Q: The target is 3-oxoacyl-[acyl-carrier protein] reductase from Gammaproteobacteria: MNIDLNGKTALVTGSTAGIGLAIATGLAKAGAQVTIVGRDQAGVDEAIKQLQQADAVNDANNIKGIVADAGTAGGCQTIINTLPEVDILVNNLGIYGATPFFDIDDNAWEEMFQINVMSGVRLSRHYAKAMKEKGWGRIQFISSESALNIPAEMVHYGVTKAAIQAYHVVLPKC

The starting design is a 67-residue minibinder: QEYVKILLRKFGDGKTEFDVDNAVITDDDDDDDGDKTSTILVPYDPNESDEEIQKRVARVVVATAQQ

Folding the sequences together gives this model.
């Protein structure tokens, strides 16, 4: 299989470590111009350094970083203002959490939903417009899941995964 | 079994057929505009390190982005 993404631009959220950083590395090796995102400058700088040192790219201009919290509306707006269009959006930002079922308060529910669901909703809503207009684009959502039943202590997490599943199916039918 | 799930929305025509690292694709092409949605499952291998699964997932994400 010949993988060639030269001329494509990509944004990966939650991309300063773990699966997100690996995805950003792979996209850059395939020739895409990749923007990574993290909440603080030190994490973004270190991730860019790792990408450049791992022989991931021949051209340092293929890697850029944005310091923003994509789990907030303001952070998403910062991302959008800095990078108005992309060809490939990878929604990887997310958190886990386990709390005894009756102790999962509204704040825990809201935080989980903002990070795991709204980050992808806000960015996908914006970037999908140009993708649909030009007739090319990729929006991907990444999650780690178990085939086993979700324990009650993780019900808020489980709800966010169902929400993402429903959202990606309807993106954008109009 | 545990897995990484990749939910993919393609805008425009594209192929969603590939065989990369034991990934399983559930192709959904009921879209009115020829756009495709797919669910891709990348199962964990208990013999893989975290780094190995991260690289394998990344290869799947990259391959599906092109197709």

Where do they meet?

A: The binder's first strand pairs with the target backbone from G137 to E145. Binder L7 lies against target F141, I164, Q165 and H168, and binder F11 sits in a pocket around target M131, W136 and I139. The binder's helix covers target I19, A22, I23 and L27. These structures are computed, and every verdict on binding comes from prediction rather than measurement.

Q: What happens with L7Y and V61S?

A: The pair is predicted to be tolerated, with about no change, so the baseline stays. On the strand, Y7 keeps leucine's contacts and reaches target S143. On the helix, S61 still meets target I23 and adds a hydrogen bond to Q140. Binder Q1, however, loses its backbone bond to target A147.

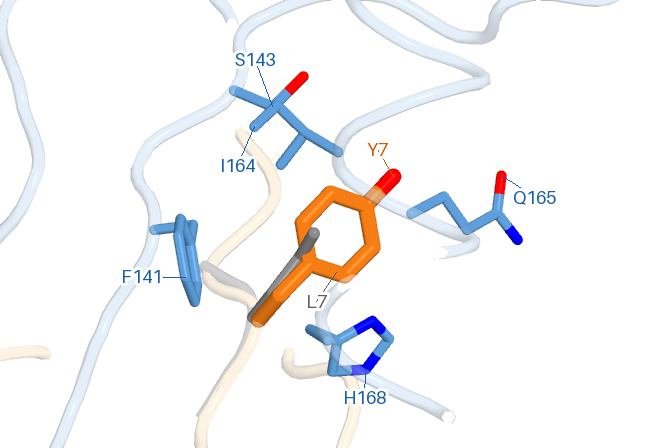
L7Y, with the old side chain gray, the new one orange, and target F141, S143, I164, Q165 and H168 blue. Here and below, any dashes link polar atoms that lie close in one sampled model; only those that persist from model to model count as bonds in the text.

Q: And E2R, Y3R, I6W and D33E?

A: Predicted binding is far weaker. The binder shifts, losing the strand contacts of Y3 with target E145 and of I6 with target I142. Neither loop replacement holds a steady contact. Tryptophan may be too bulky at position 6, though this variant doesn't isolate it.

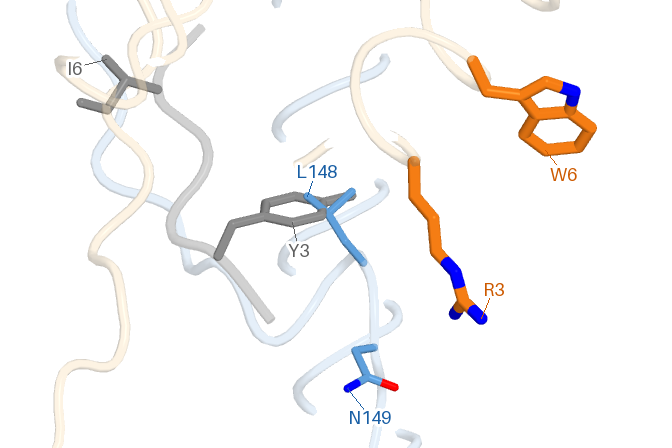
Y3R and I6W with target L148 and N149, the old binder overlaid on the new pose.

Q: What about Y3A, L7V, L8R and Q67E?

A: The modelled interface deteriorates sharply. The binder moves, and its strand positions 3, 7 and 8 all disengage, while terminal E67 only grazes target R138. Smaller side chains may give up packing, and R8 may be repelled by that same target arginine.

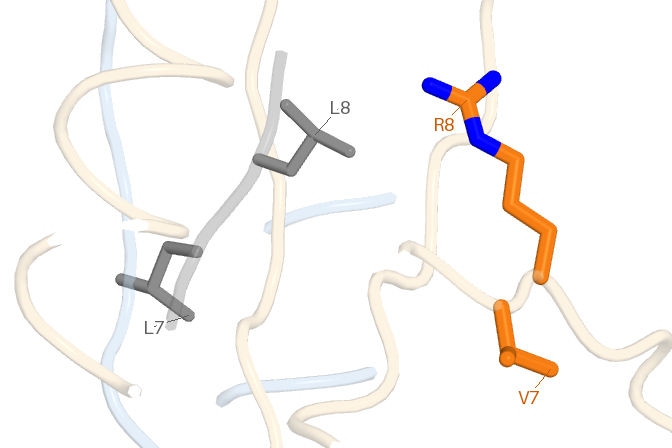
L7V and L8R, with the old binder overlaid on the new pose.

Q: How do Q1N, F11L, F18H and A65E fare?

A: They are predicted to be very damaging. The binder can't be placed reliably, so its new contacts are unknown. Leucine might underfill the F11 pocket, or glutamate might crowd the helix end, where A65 makes a backbone bond to target R138.

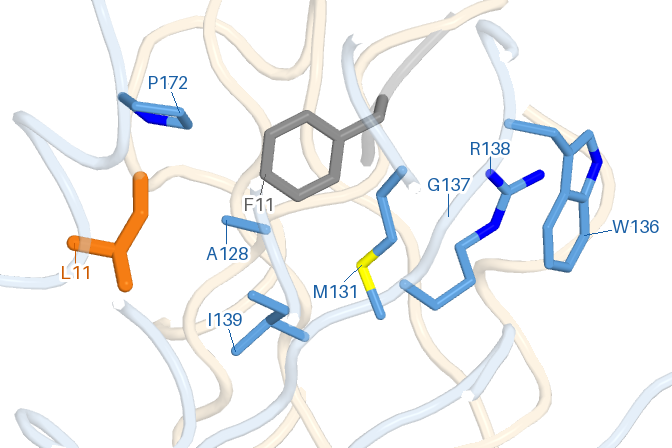
F11L overlaid on the earlier pose, amid target residues including M131, W136, I139 and P172.

Q: What of K10H, T37Y, Y44T and Q54F?

A: The modelled interaction gets weaker. On the binder's third strand, Y37 extends to target I139, L171 and P172, while helix residue F54 keeps glutamine's contacts. But H10 leaves target R138, loop residue T44 loses the hydrogen bond to target S144, and the binder's N-terminus unpairs. These losses seem to outweigh the added packing.

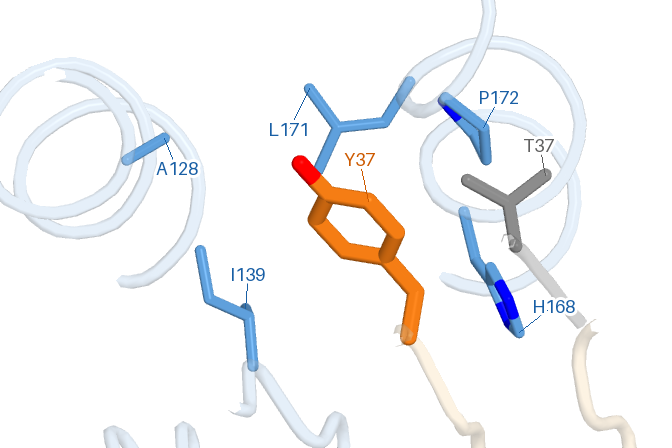
T37Y near target I139, H168, L171 and P172, the old binder overlaid on the new pose.

Q: And G12Y, F18M, Q54L and V61Q?

A: This variant's predicted binding is much weaker, and no dependable pose emerges. In the baseline, V61 rests against target I23, so a longer, polar glutamine may suit that hydrophobic spot poorly. The other replacements could also contribute.

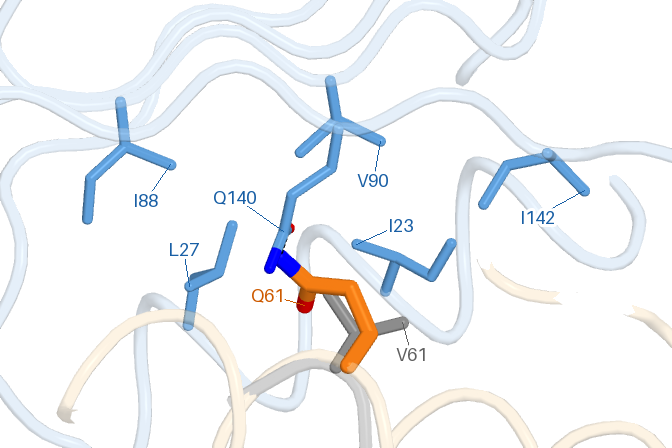
V61Q with target I23, L27, I88, V90, Q140 and I142.

Q: What do L8R and A65L do?

A: The modelled interface deteriorates severely, leaving the binder's placement uncertain. Strand residue L8 originally touches target Q140, and helix residue A65 sits by target R138. Positive charge at 8 or bulk at 65 could disrupt this region.

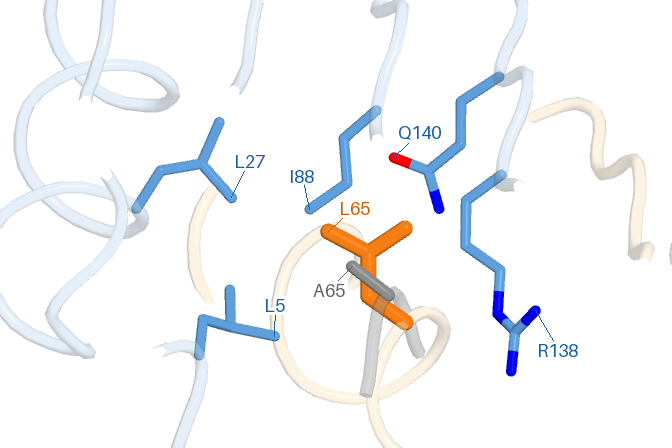
A65L with target L5, L27, I88, R138 and Q140.

Q: And V4I, L8K, E17Q and A65L?

A: Again predicted binding is far weaker, without a trustworthy pose. Binder V4 and E17 hardly meet the target in the baseline, so suspicion falls on the recurring combination of a cation at 8 and leucine at 65.

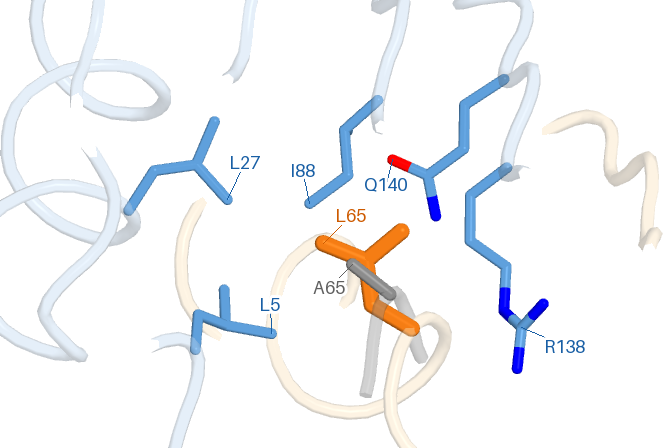
A65L in this variant, beside target L5, L27, I88, R138 and Q140.

Q: What about Q1Y, I6L, L7A and Y44A?

A: Together they are predicted to be highly damaging. L6 still meets target I142, but A7, despite keeping its backbone pairing, no longer reaches target I164 or Q165. Loop residues Y1 and A44 lose the hydrogen bonds to target A147 and S144. Strand pairing apparently needs side-chain support.

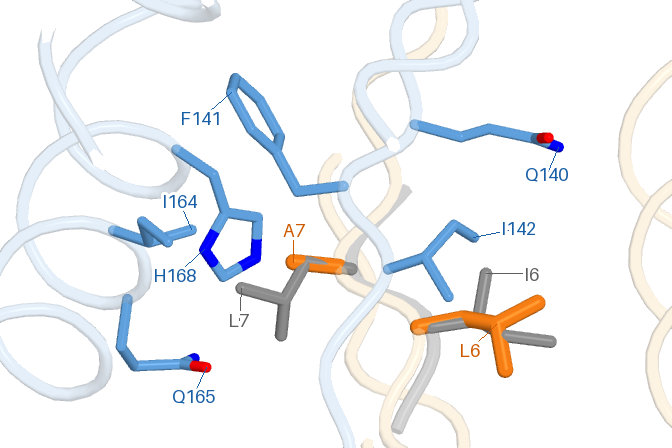
L7A and I6L with target Q140, F141, I142, I164, Q165 and H168.

Q: How about F11M and Q54L?

A: The modelled interaction gets much weaker. L54 retains contact with target G18 and I19, whereas M11 loses target K132, W136, I139 and P172. That suggests a flexible chain fills the pocket less well than an aromatic ring, although Q54L may share the blame.

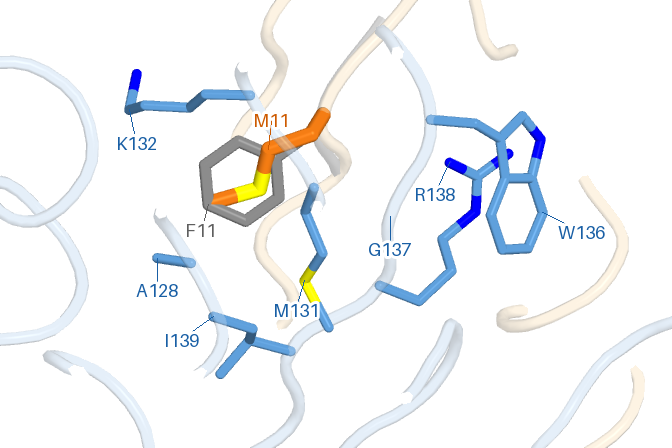
F11M amid target residues including A128, M131, K132, W136 and I139.

Q: What happens with L7Y and A65G?

A: The modelled interface improves, and this becomes the baseline. Y7 keeps leucine's partners, while G65 gives up the backbone bond to target R138. Elsewhere, binder K5, I6 and T37 gain packing against target S143, Q140 and V169, respectively, though some N-terminal pairing goes. L7Y makes little difference alongside V61S, so the contacts don't settle which replacement helps.

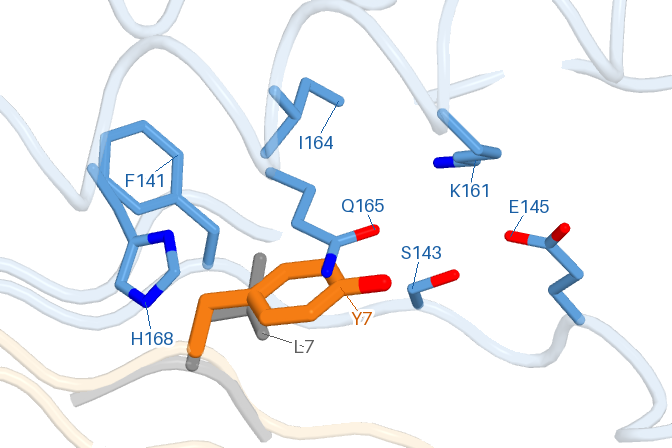
L7Y among target residues including F141, K161, I164, Q165 and H168.

Q: From there, what do Q1N, E2A, Y7F and A58E do?

A: Predicted binding is weaker, even though the binder's N-terminus regains backbone bonds. F7 keeps tyrosine's partners without its hydroxyl. Helix residue E58 trades target I23 for G26, and placing a charge on that nonpolar surface is a plausible cost.

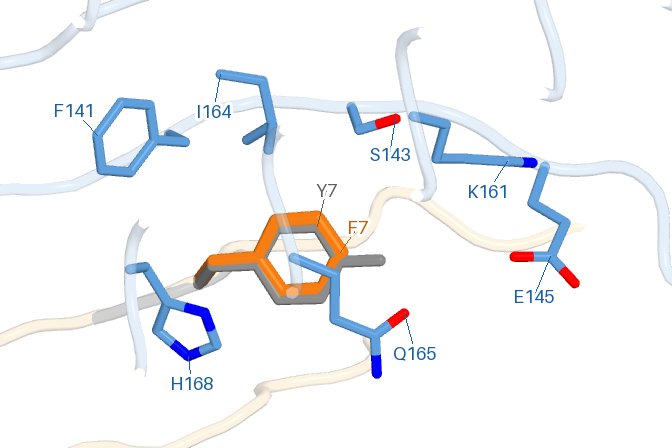
Y7F among target residues including F141, K161, I164, Q165 and H168.

Q: And L8I with Q54E?

A: The pair is predicted to be damaging. I8 keeps target Q140 but loses R138, and nearby binder R9 and F11 lose a hydrogen bond to target L171 and packing on P172, respectively. E54 stays against target G18 and I19, where its charge may be unwelcome.

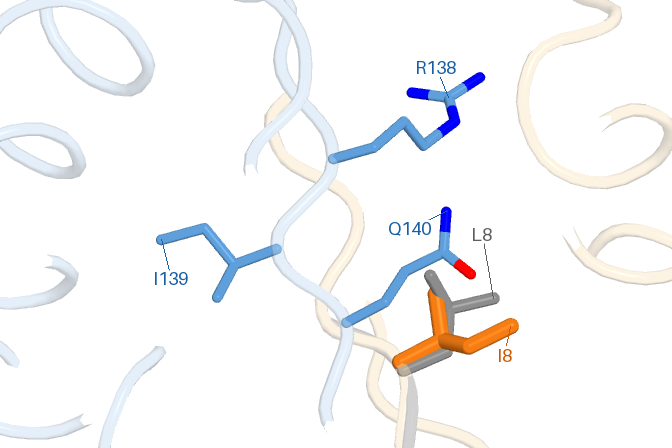
L8I with target R138, I139 and Q140.

Q: What about I6Q, K10Q, D28H and Q54A?

A: The modelled interface deteriorates greatly, with no reliable placement. Each replaced residue has a baseline role: I6 against target Q140 and I142, K10 beside target R138, loop residue D28 bonding to target H168, and Q54 against target G18 and I19. Any relief of charge repulsion at position 10 appears insufficient to compensate.

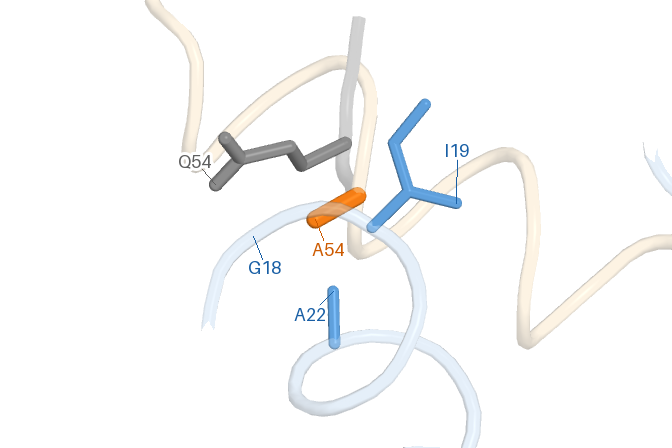
Q54A overlaid on the earlier pose, with target G18, I19 and A22.

Q: And L8V, F11Y, G65A and Q66N?

A: Predicted binding is stronger, making this the baseline. Y11 keeps most of the pocket, giving up packing on target I139 and P172 but hydrogen-bonding to the P172 backbone. V8 still meets target Q140. The restored A65 touches target I88 and bonds to R138, while N66 bonds to the backbone of target N2 and D4. The added polar contacts may help, but no replacement is isolated.

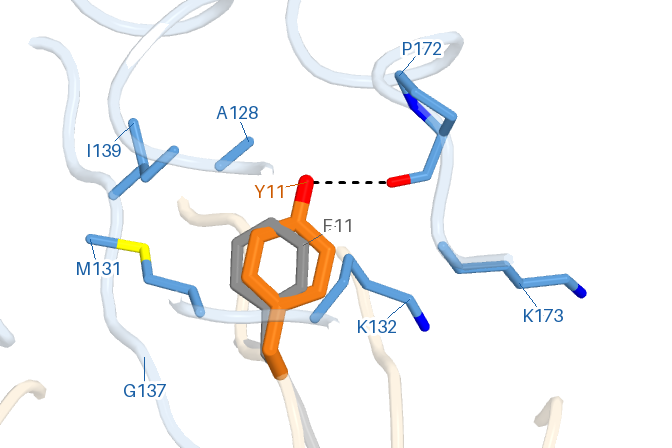
F11Y among target residues including A128, M131, K132, I139 and P172.

Q: Which design is best overall?

A: The predictions favor the one carrying L7Y, L8V, F11Y and Q66N relative to the start: QEYVKIYVRKYGDGKTEFDVDNAVITDDDDDDDGDKTSTILVPYDPNESDEEIQKRVARVVVATANQ

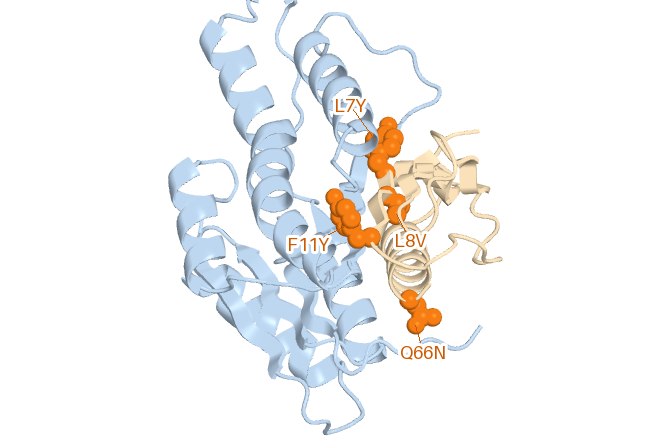
The final complex, with the target pale blue, the binder pale orange, and side chains differing from the start as orange spheres.

Q: What does this target want from a binder?

A: The predictions favor a strand paired along target G137 to S143, with a large side chain at binder position 7 and an aromatic at 11; tyrosine suits both. Aliphatic residues at binder 6 and 8 cover target I142 and Q140. On the binder's helix, they favor compact nonpolar residues at 58, 61 and 62, alanine or glycine at 65, and amides at 54 and 66.

They disfavor variants that shrink position 7, remove the ring at 11, put positive charge at 8, place acids at 54 or 58, or enlarge 65. Each of those replacements comes with others, so the individual warnings remain inferences.